Q: The target is a cytochrome c domain-containing protein from Verrucomicrobiota.

Target sequence: MKRGQAVYNRTCLACHQPTGAGLPPVFPPLAGSEWVAMDASVAVRNIVNGMVGPVSVKGVTYNGMMPPVGGVSDKDIADVITYVRNSFGNSGAEVTEEEVKAIKAKYADRKTPWTAEELKKDGAAAK

Starting binder sequence: ESPRARLRRIFEAQVRENRRVFEEQVAEERREGGFSEEDEREARREFERSLRIAIYLVERYLQ

This is the structural model for those sequences.
């Protein structure tokens, strides 16, 4: 949690805010987000490659982009996802560095940002 | 106040708060030890980069 918060504050905070509330309709919330509750592969893929196109979060449509998050190790990714999954009123399972490594290896050929449909298709099925 | 003006005002306040929160994070890491000068420089570089991206995306939306 402490390591994950530190990663959050240097890489996610500017968009998603200390409260996880985002800035609707520009930045979606992480607080109570159905996307945060999905399989860990969704968050990892989002962080590694970013996301483009329309996405619905808590009934609000966002249609911008989330750039890939730079400057983070596999352990940083695991720690920040675990932090987000257990902050802002969220509750979820820990994500390990080993899980992050496995997910990155599985999608290593992907070079471009994901769409919401792509993330749901594999994320829901791969759980 | 128009919706665009409200969004800009809220975001500007968020930027100030984000900087305050980040500085508190750095201060905490310094107190705990094991946080080198290089660690701090990298953390600041990453924070400033993420902040520039956030500002860019908000300004693009408001155009």
């Amino acid at each position: 949690m402490k390591r994950g918060q530190a990663v959050y504050n240097r890489t996610c905070l500017a968009c998603h805010q200390p409260t996880g509330a985002g800035l609707p309709p520009v930045f979606p919330p992480l607080a109570g987000s159905e996307w945060v509750a999905m399989d860990a592969s969704v968050a990892v893929r989002n962080i590694v490659n970013g996301m483009v196109g329309p996405v619905s979060v808590k009934g609000v449509t966002y249609n911008g982009m989330m750039p890939p998050v730079g400057g983070v190790s596999d352990k940083d990714i695991a720690d920040v996802i675990t932090y987000v999954r257990n902050s802002f009123g969220n509750s979820g399972a820990e994500v390990t560095e080993e899980e992050v490594k496995a997910i990155k290896a599985k999608y290593a050929d992907r070079k471009t940002p994901w769409t919401a449909e792509e993330l749901k298709k594999d994320g829901a099925a791969a759980k | 106040e128009s919706p665009r003006a409200r969004l800009r005002r809220i975001f500007e306040a968020q930027v100030r708060e984000n900087r305050r929160v980040f500085e508190e994070q750095v201060a905490e890491e310094r107190r705990e030890g094991g946080f080198s000068e290089e660690d701090e420089r990298e953390a600041r570089r990453e924070f400033e980069r993420s902040l520039r991206i956030a500002i860019y995306l908000v300004e693009r939306y408001l155009q």

A: Every structure and binding outcome here is a computed prediction, a reasonable guess at best, and none is measured.

Q: Round 1 makes the binder replacements E46D and A54L. True or false: the variant is predicted to outperform the starting design.

A: False, it is expected to underperform, so the start remains the incumbent. In helix 2, A54 rests against target A14 and F27, while E46 grazes target R10 and G71. The variant cannot be placed reliably, perhaps because leucine overfills alanine's space.

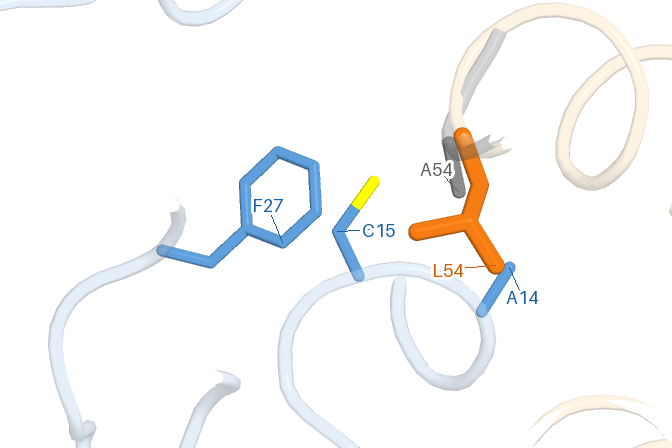
A54L near target A14, C15 and F27, with the old side chain gray, the new one orange and target residues blue. Throughout, dashed lines are the polar contacts of just the one model drawn; the text follows the consensus of the predictions, so the two can differ.

Q: Do F11Q, E29Y and A43I compromise predicted binding?

A: No, they match the incumbent, which stays. In helix 1, Q11 loosens phenylalanine's hold on target L23. Y29 and I43 turn glancing contacts with target A6 and R10, respectively, into closer packing, so gains and losses may cancel.

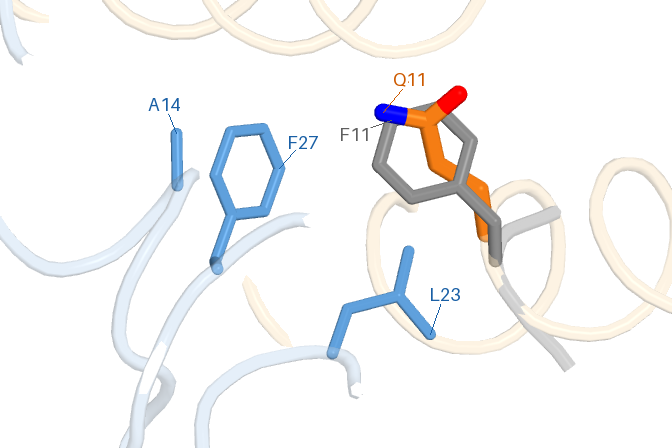
F11Q beside target A14, L23 and F27.

Q: With F11I and S50I, would modelled binding be weaker or stronger?

A: Weaker, most likely. I11 still meets target L23, but position 50 in helix 2 leaves target T11 for P67 and V69. Binder L7 loses target L23 and binder A54 loses target A14, suggesting a less favorable seating.

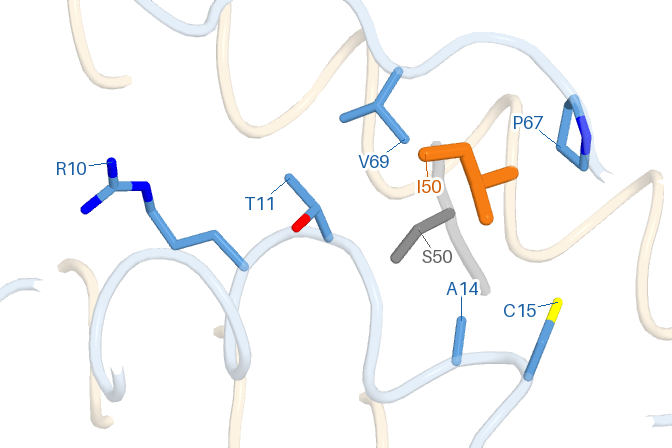
S50I among target T11, P67 and V69.

Q: Would a variant with F11W and L51Y be expected to outcompete the incumbent?

A: No, plausibly it would lose. W11 keeps target L23 and adds F27, while Y51 in helix 2 touches target A14 as leucine does. These contacts do not explain the decline.

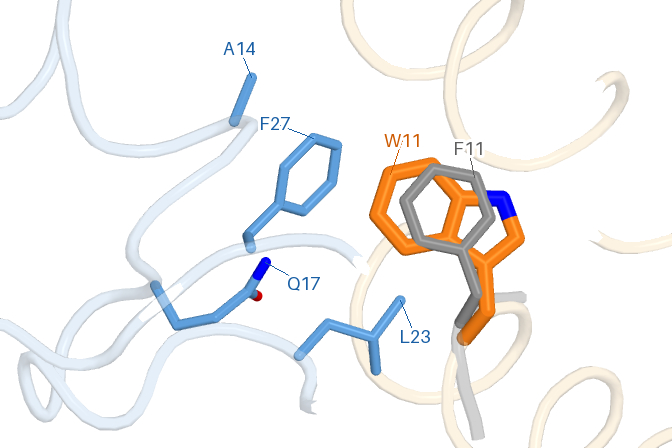
W11, from F11W, beside target L23 and F27.

Q: Rate Q14H, N18I and S50W for predicted binding.

A: Neutral, most likely, and they are not kept. In helix 1, H14 retains the hydrogen bond to target Q17 but loses the one to target G22's backbone. I18 trades its bond to target Q17 for wider nonpolar contact. W50 extends from target T11 to P67, P68 and V69, but binder L51 and I53 lose their packing.

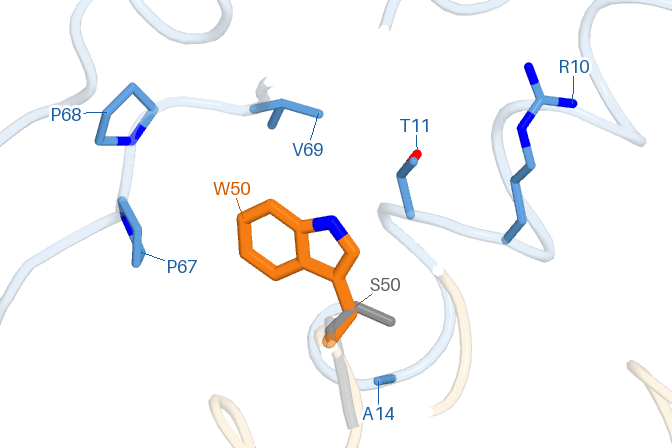
S50W with target T11, P67, P68 and V69.

Q: True or false: I53R, V58F and Y61R together would outperform the incumbent in the predictions.

A: False, they would underperform. Along helix 2, R53 still meets target P67, and F58 reaches beyond target F27 to L23 and V26. R61 hydrogen-bonds to target N63's backbone but gives up P25, and binder A54 loses target F27. Charged side chains may suit this nonpolar surface poorly, or F58 may crowd it.

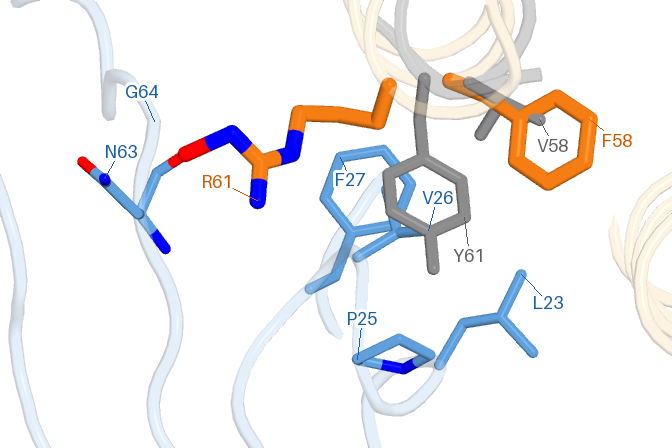
V58F and Y61R near target L23, P25, V26, F27 and N63.

Q: Is binding predicted to suffer with F11V, Q14L and E17Y?

A: Yes, it is compromised. Y17 in helix 1 settles against target P18, but V11 loses target L23. L14 touches that leucine instead, with a side chain unable to make glutamine's hydrogen bonds to target Q17 and G22. The losses may outweigh the new packing.

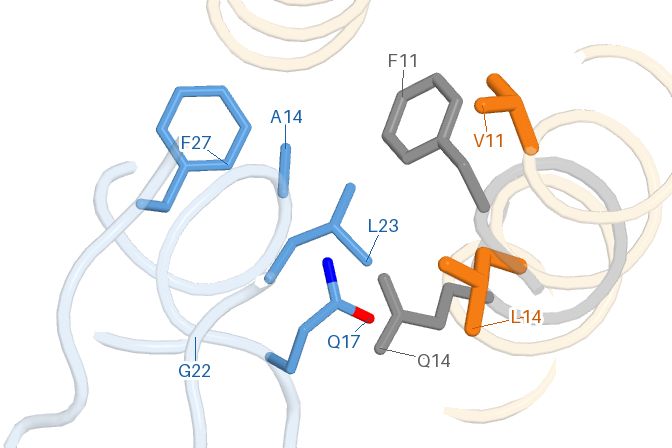
Q14L and F11V near target Q17, G22 and L23.

Q: Would L7D and A54G make computed binding weaker or stronger?

A: Weaker, most likely, and no dependable binding arrangement emerges. Aspartate puts a charge where L7, in helix 1, meets the nonpolar target L23. Glycine removes the methyl group facing target A14 and F27 and tends to loosen helices. Either could be responsible.

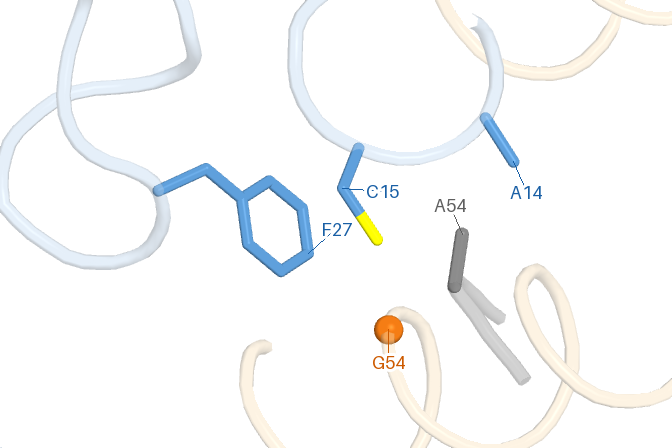
A54G opposite target A14, C15 and F27.

Q: Would a variant with L7Y and E46L be expected to outcompete the incumbent?

A: Yes, plausibly it would, and it becomes the incumbent. Where leucine touches only target L23, Y7 lies along L23, P24, P25 and V26 and hydrogen-bonds to L23's backbone. Aromatic rings pair well with prolines. L46 replaces glutamate's marginal contacts with packing against target R10 and T11, whose side chains both offer nonpolar surface. Both replacements may contribute.

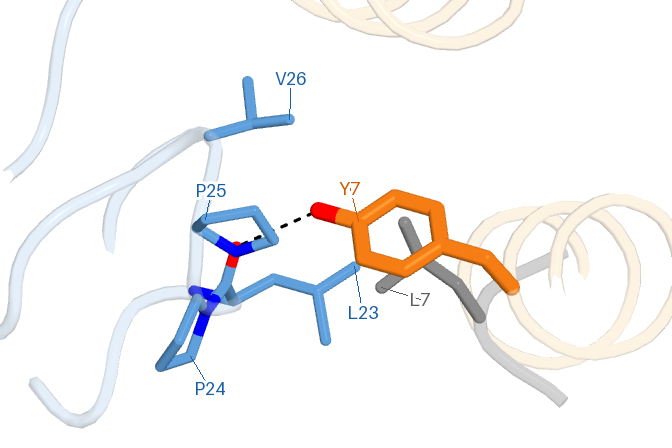
L7Y along target L23, P24, P25 and V26.

Q: How do Y7L and Q25Y rate for modelled binding?

A: Harmful, most likely. L7 retains only its packing on target L23, losing the backbone bond and the rest of that loop. In helix 1, Y25 switches glutamine's hydrogen bond from target N9 to R10. Meanwhile, binder E29 loses its salt bridge to target R10, and binder L46 loses target T11.

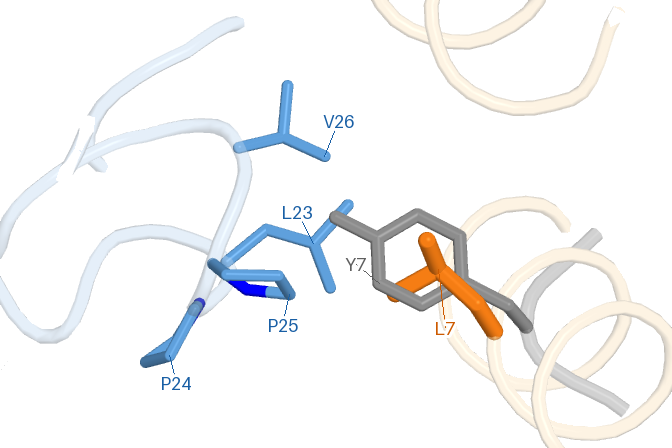
Y7L beside target L23, P24, P25 and V26.

Q: True or false: Q14E, N18T and Q25Y are predicted to beat the incumbent.

A: False, they fall short. E14 loses the hydrogen bond to target Q17 and contact with L23, while T18 preserves asparagine's bond to target Q17. Y25 again bonds to target R10, and the same E29 and L46 contacts disappear from the binder. That repetition suggests tyrosine disturbs the arrangement around the arginine.

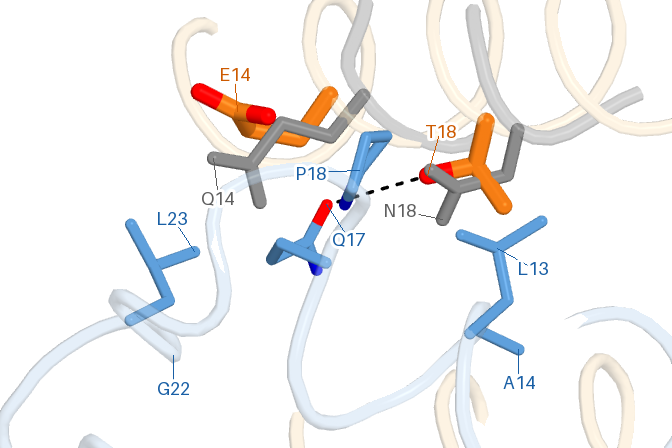
N18T and Q14E near target L13, A14, Q17 and L23.

Q: Do F22V, F35L and A54P compromise predicted binding?

A: Yes, severely. V22 in helix 1 gains packing on target N9, while L35 in the binder's loop loses a faint contact with target R10. P54 keeps target A14 and F27 and adds C15, but proline lacks the backbone hydrogen a helix needs. Distortion could explain why binder Y7 and V21 also lose contacts.

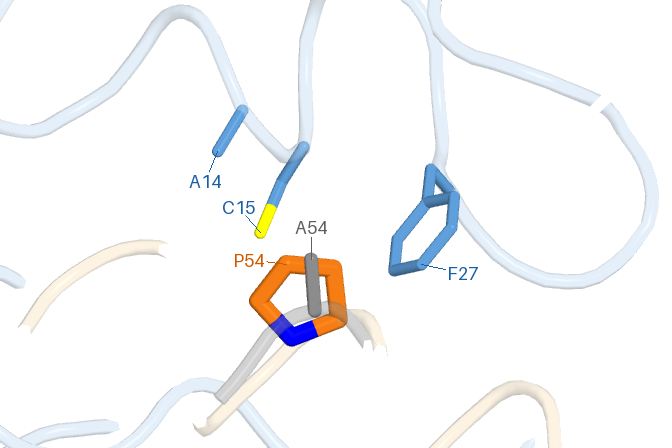
A54P facing target A14, C15 and F27.

Q: Is a variant with E32K, L46F and A54I expected to bind weaker or stronger?

A: Much weaker, most likely, with no trustworthy placement on the target. K32 puts a positive charge where E32, in helix 1, forms a salt bridge with target K2. F46 and I54 add bulk where the incumbent already fits against the target. Repulsion and crowding are both plausible.

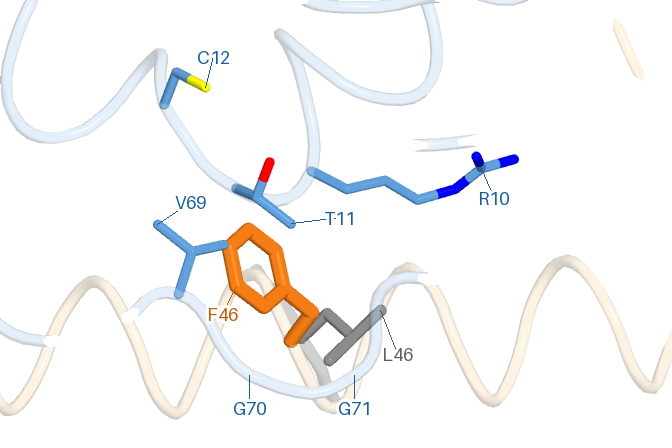
L46F, laid onto the incumbent's pose, near target R10, T11 and G71.

Q: Would A13E with L46E outcompete the incumbent in the predictions?

A: No, plausibly it would lose. Position 13 in helix 1 has no lasting target contact either way. E46 merely brushes target R10, T11, G70 and G71, so losing leucine's packing is the likelier cause. An opposite charge nearby does not guarantee a salt bridge.

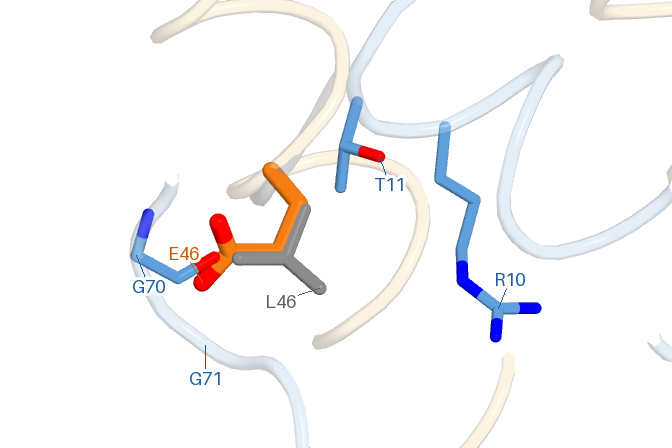
L46E near target R10, T11, G70 and G71.

Q: Rate F11H, Q14N and E17L for predicted binding.

A: Highly beneficial, most likely, and all three enter the new incumbent. L17 gains nonpolar contact with target P18, which glutamate does not hold. Yet H11 loses target F27 and only skims L23, and N14 touches target Q17 without a hydrogen bond. Binder N18 also loses its bond to that glutamine, and binder V21 leaves target P18. The contacts do not account for so large a gain or single out one replacement.

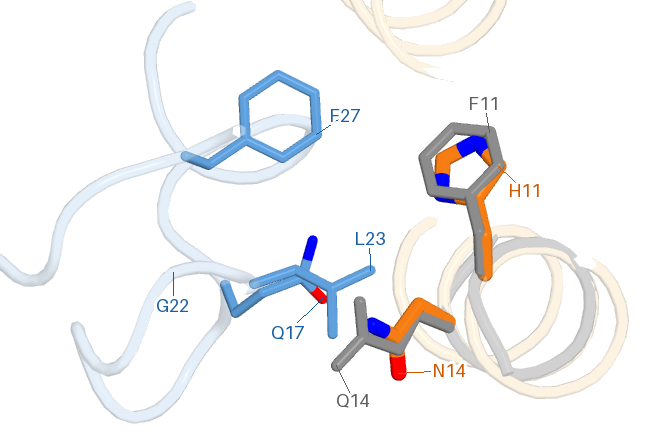
Q14N and F11H near target Q17, L23 and F27.

Q: True or false: Y7W, R49Q and L51F would outperform the incumbent in modelled binding.

A: False, they would underperform by a wide margin. W7 covers the same target loop as tyrosine but lacks the bond to L23's backbone. Q49 in helix 2 loses slight contacts with target P68 and G70, and F51 keeps target A14. The missing bond may matter, as may the bulk at 51, where tyrosine also accompanies a decline.

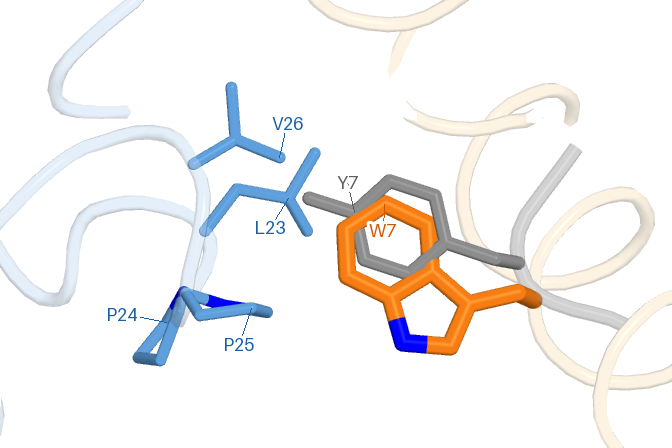
Y7W along target L23, P24, P25 and V26.

Q: Are Q25T and L46H predicted to compromise binding?

A: Yes, greatly. T25 preserves glutamine's contacts with target A6 and N9, including the hydrogen bond. H46, however, leaves target R10 and T11, touching only G70 and G71. Binder F47 loses its backbone bond to target R10, and binder S50 and L51 lose packing, suggesting that helix 2 shifts.

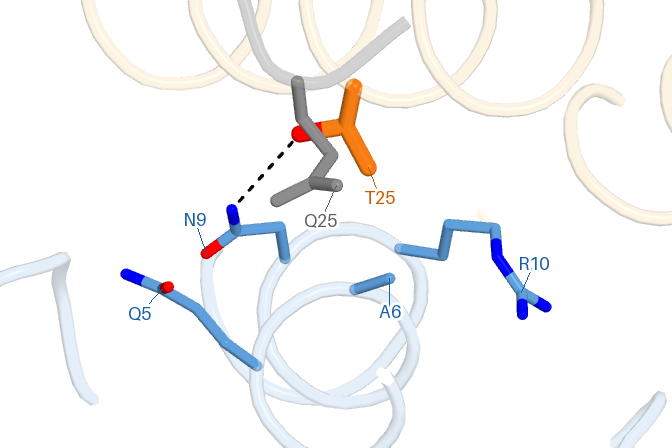
Q25T beside target A6, N9 and R10.

Q: Which design is best overall?

A: The incumbent carrying L7Y, F11H, Q14N, E17L and E46L. It is predicted to bind far better than the start, with a confidently modelled interface.

Final binder sequence: ESPRARYRRIHEANVRLNRRVFEEQVAEERREGGFSEEDEREARRLFERSLRIAIYLVERYLQ

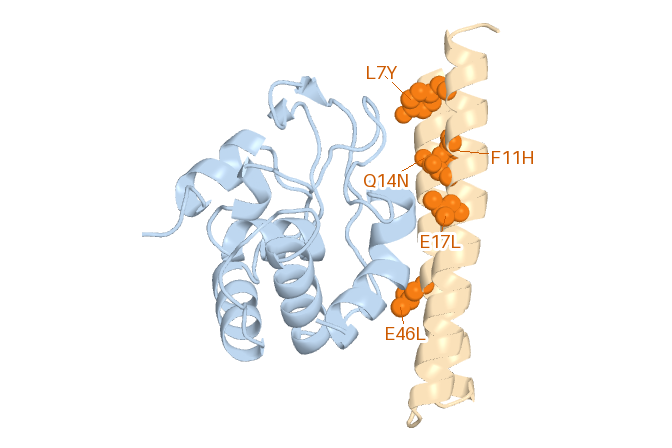
The final complex, with the target pale blue, the binder pale orange and side chains that differ from the start as orange spheres.

Q: What does this target want from a binder?

A: The predictions favor nonpolar coverage of the target loop from L23 to F27. Binder Y7 supplies a ring and a hydrogen bond, while L57, V58 and Y61 cover it from helix 2. They also favor leucine at 46 against target R10 and T11, and alanine at 54 against target A14 and F27. Alongside these, binder S50, L51 and I53 meet target T11, A14 and P67, respectively.

On helix 1, the favored combination is H11, N14 and L17, with the leucine on target P18 and binder N18 and V21 on target L13. Polar anchors complete the interface: binder Q25 bonds to target N9, and binder E29 and E32 pair with target R10 and K2.

The predictions argue against replacing A54 or Y7, putting acidic or ring-bearing side chains at 46, and adding aromatic bulk at 25 or 51. These replacements all come with others, so individual blame remains an inference. Extra contacts alone are a poor guide to predicted binding, especially when they displace existing ones.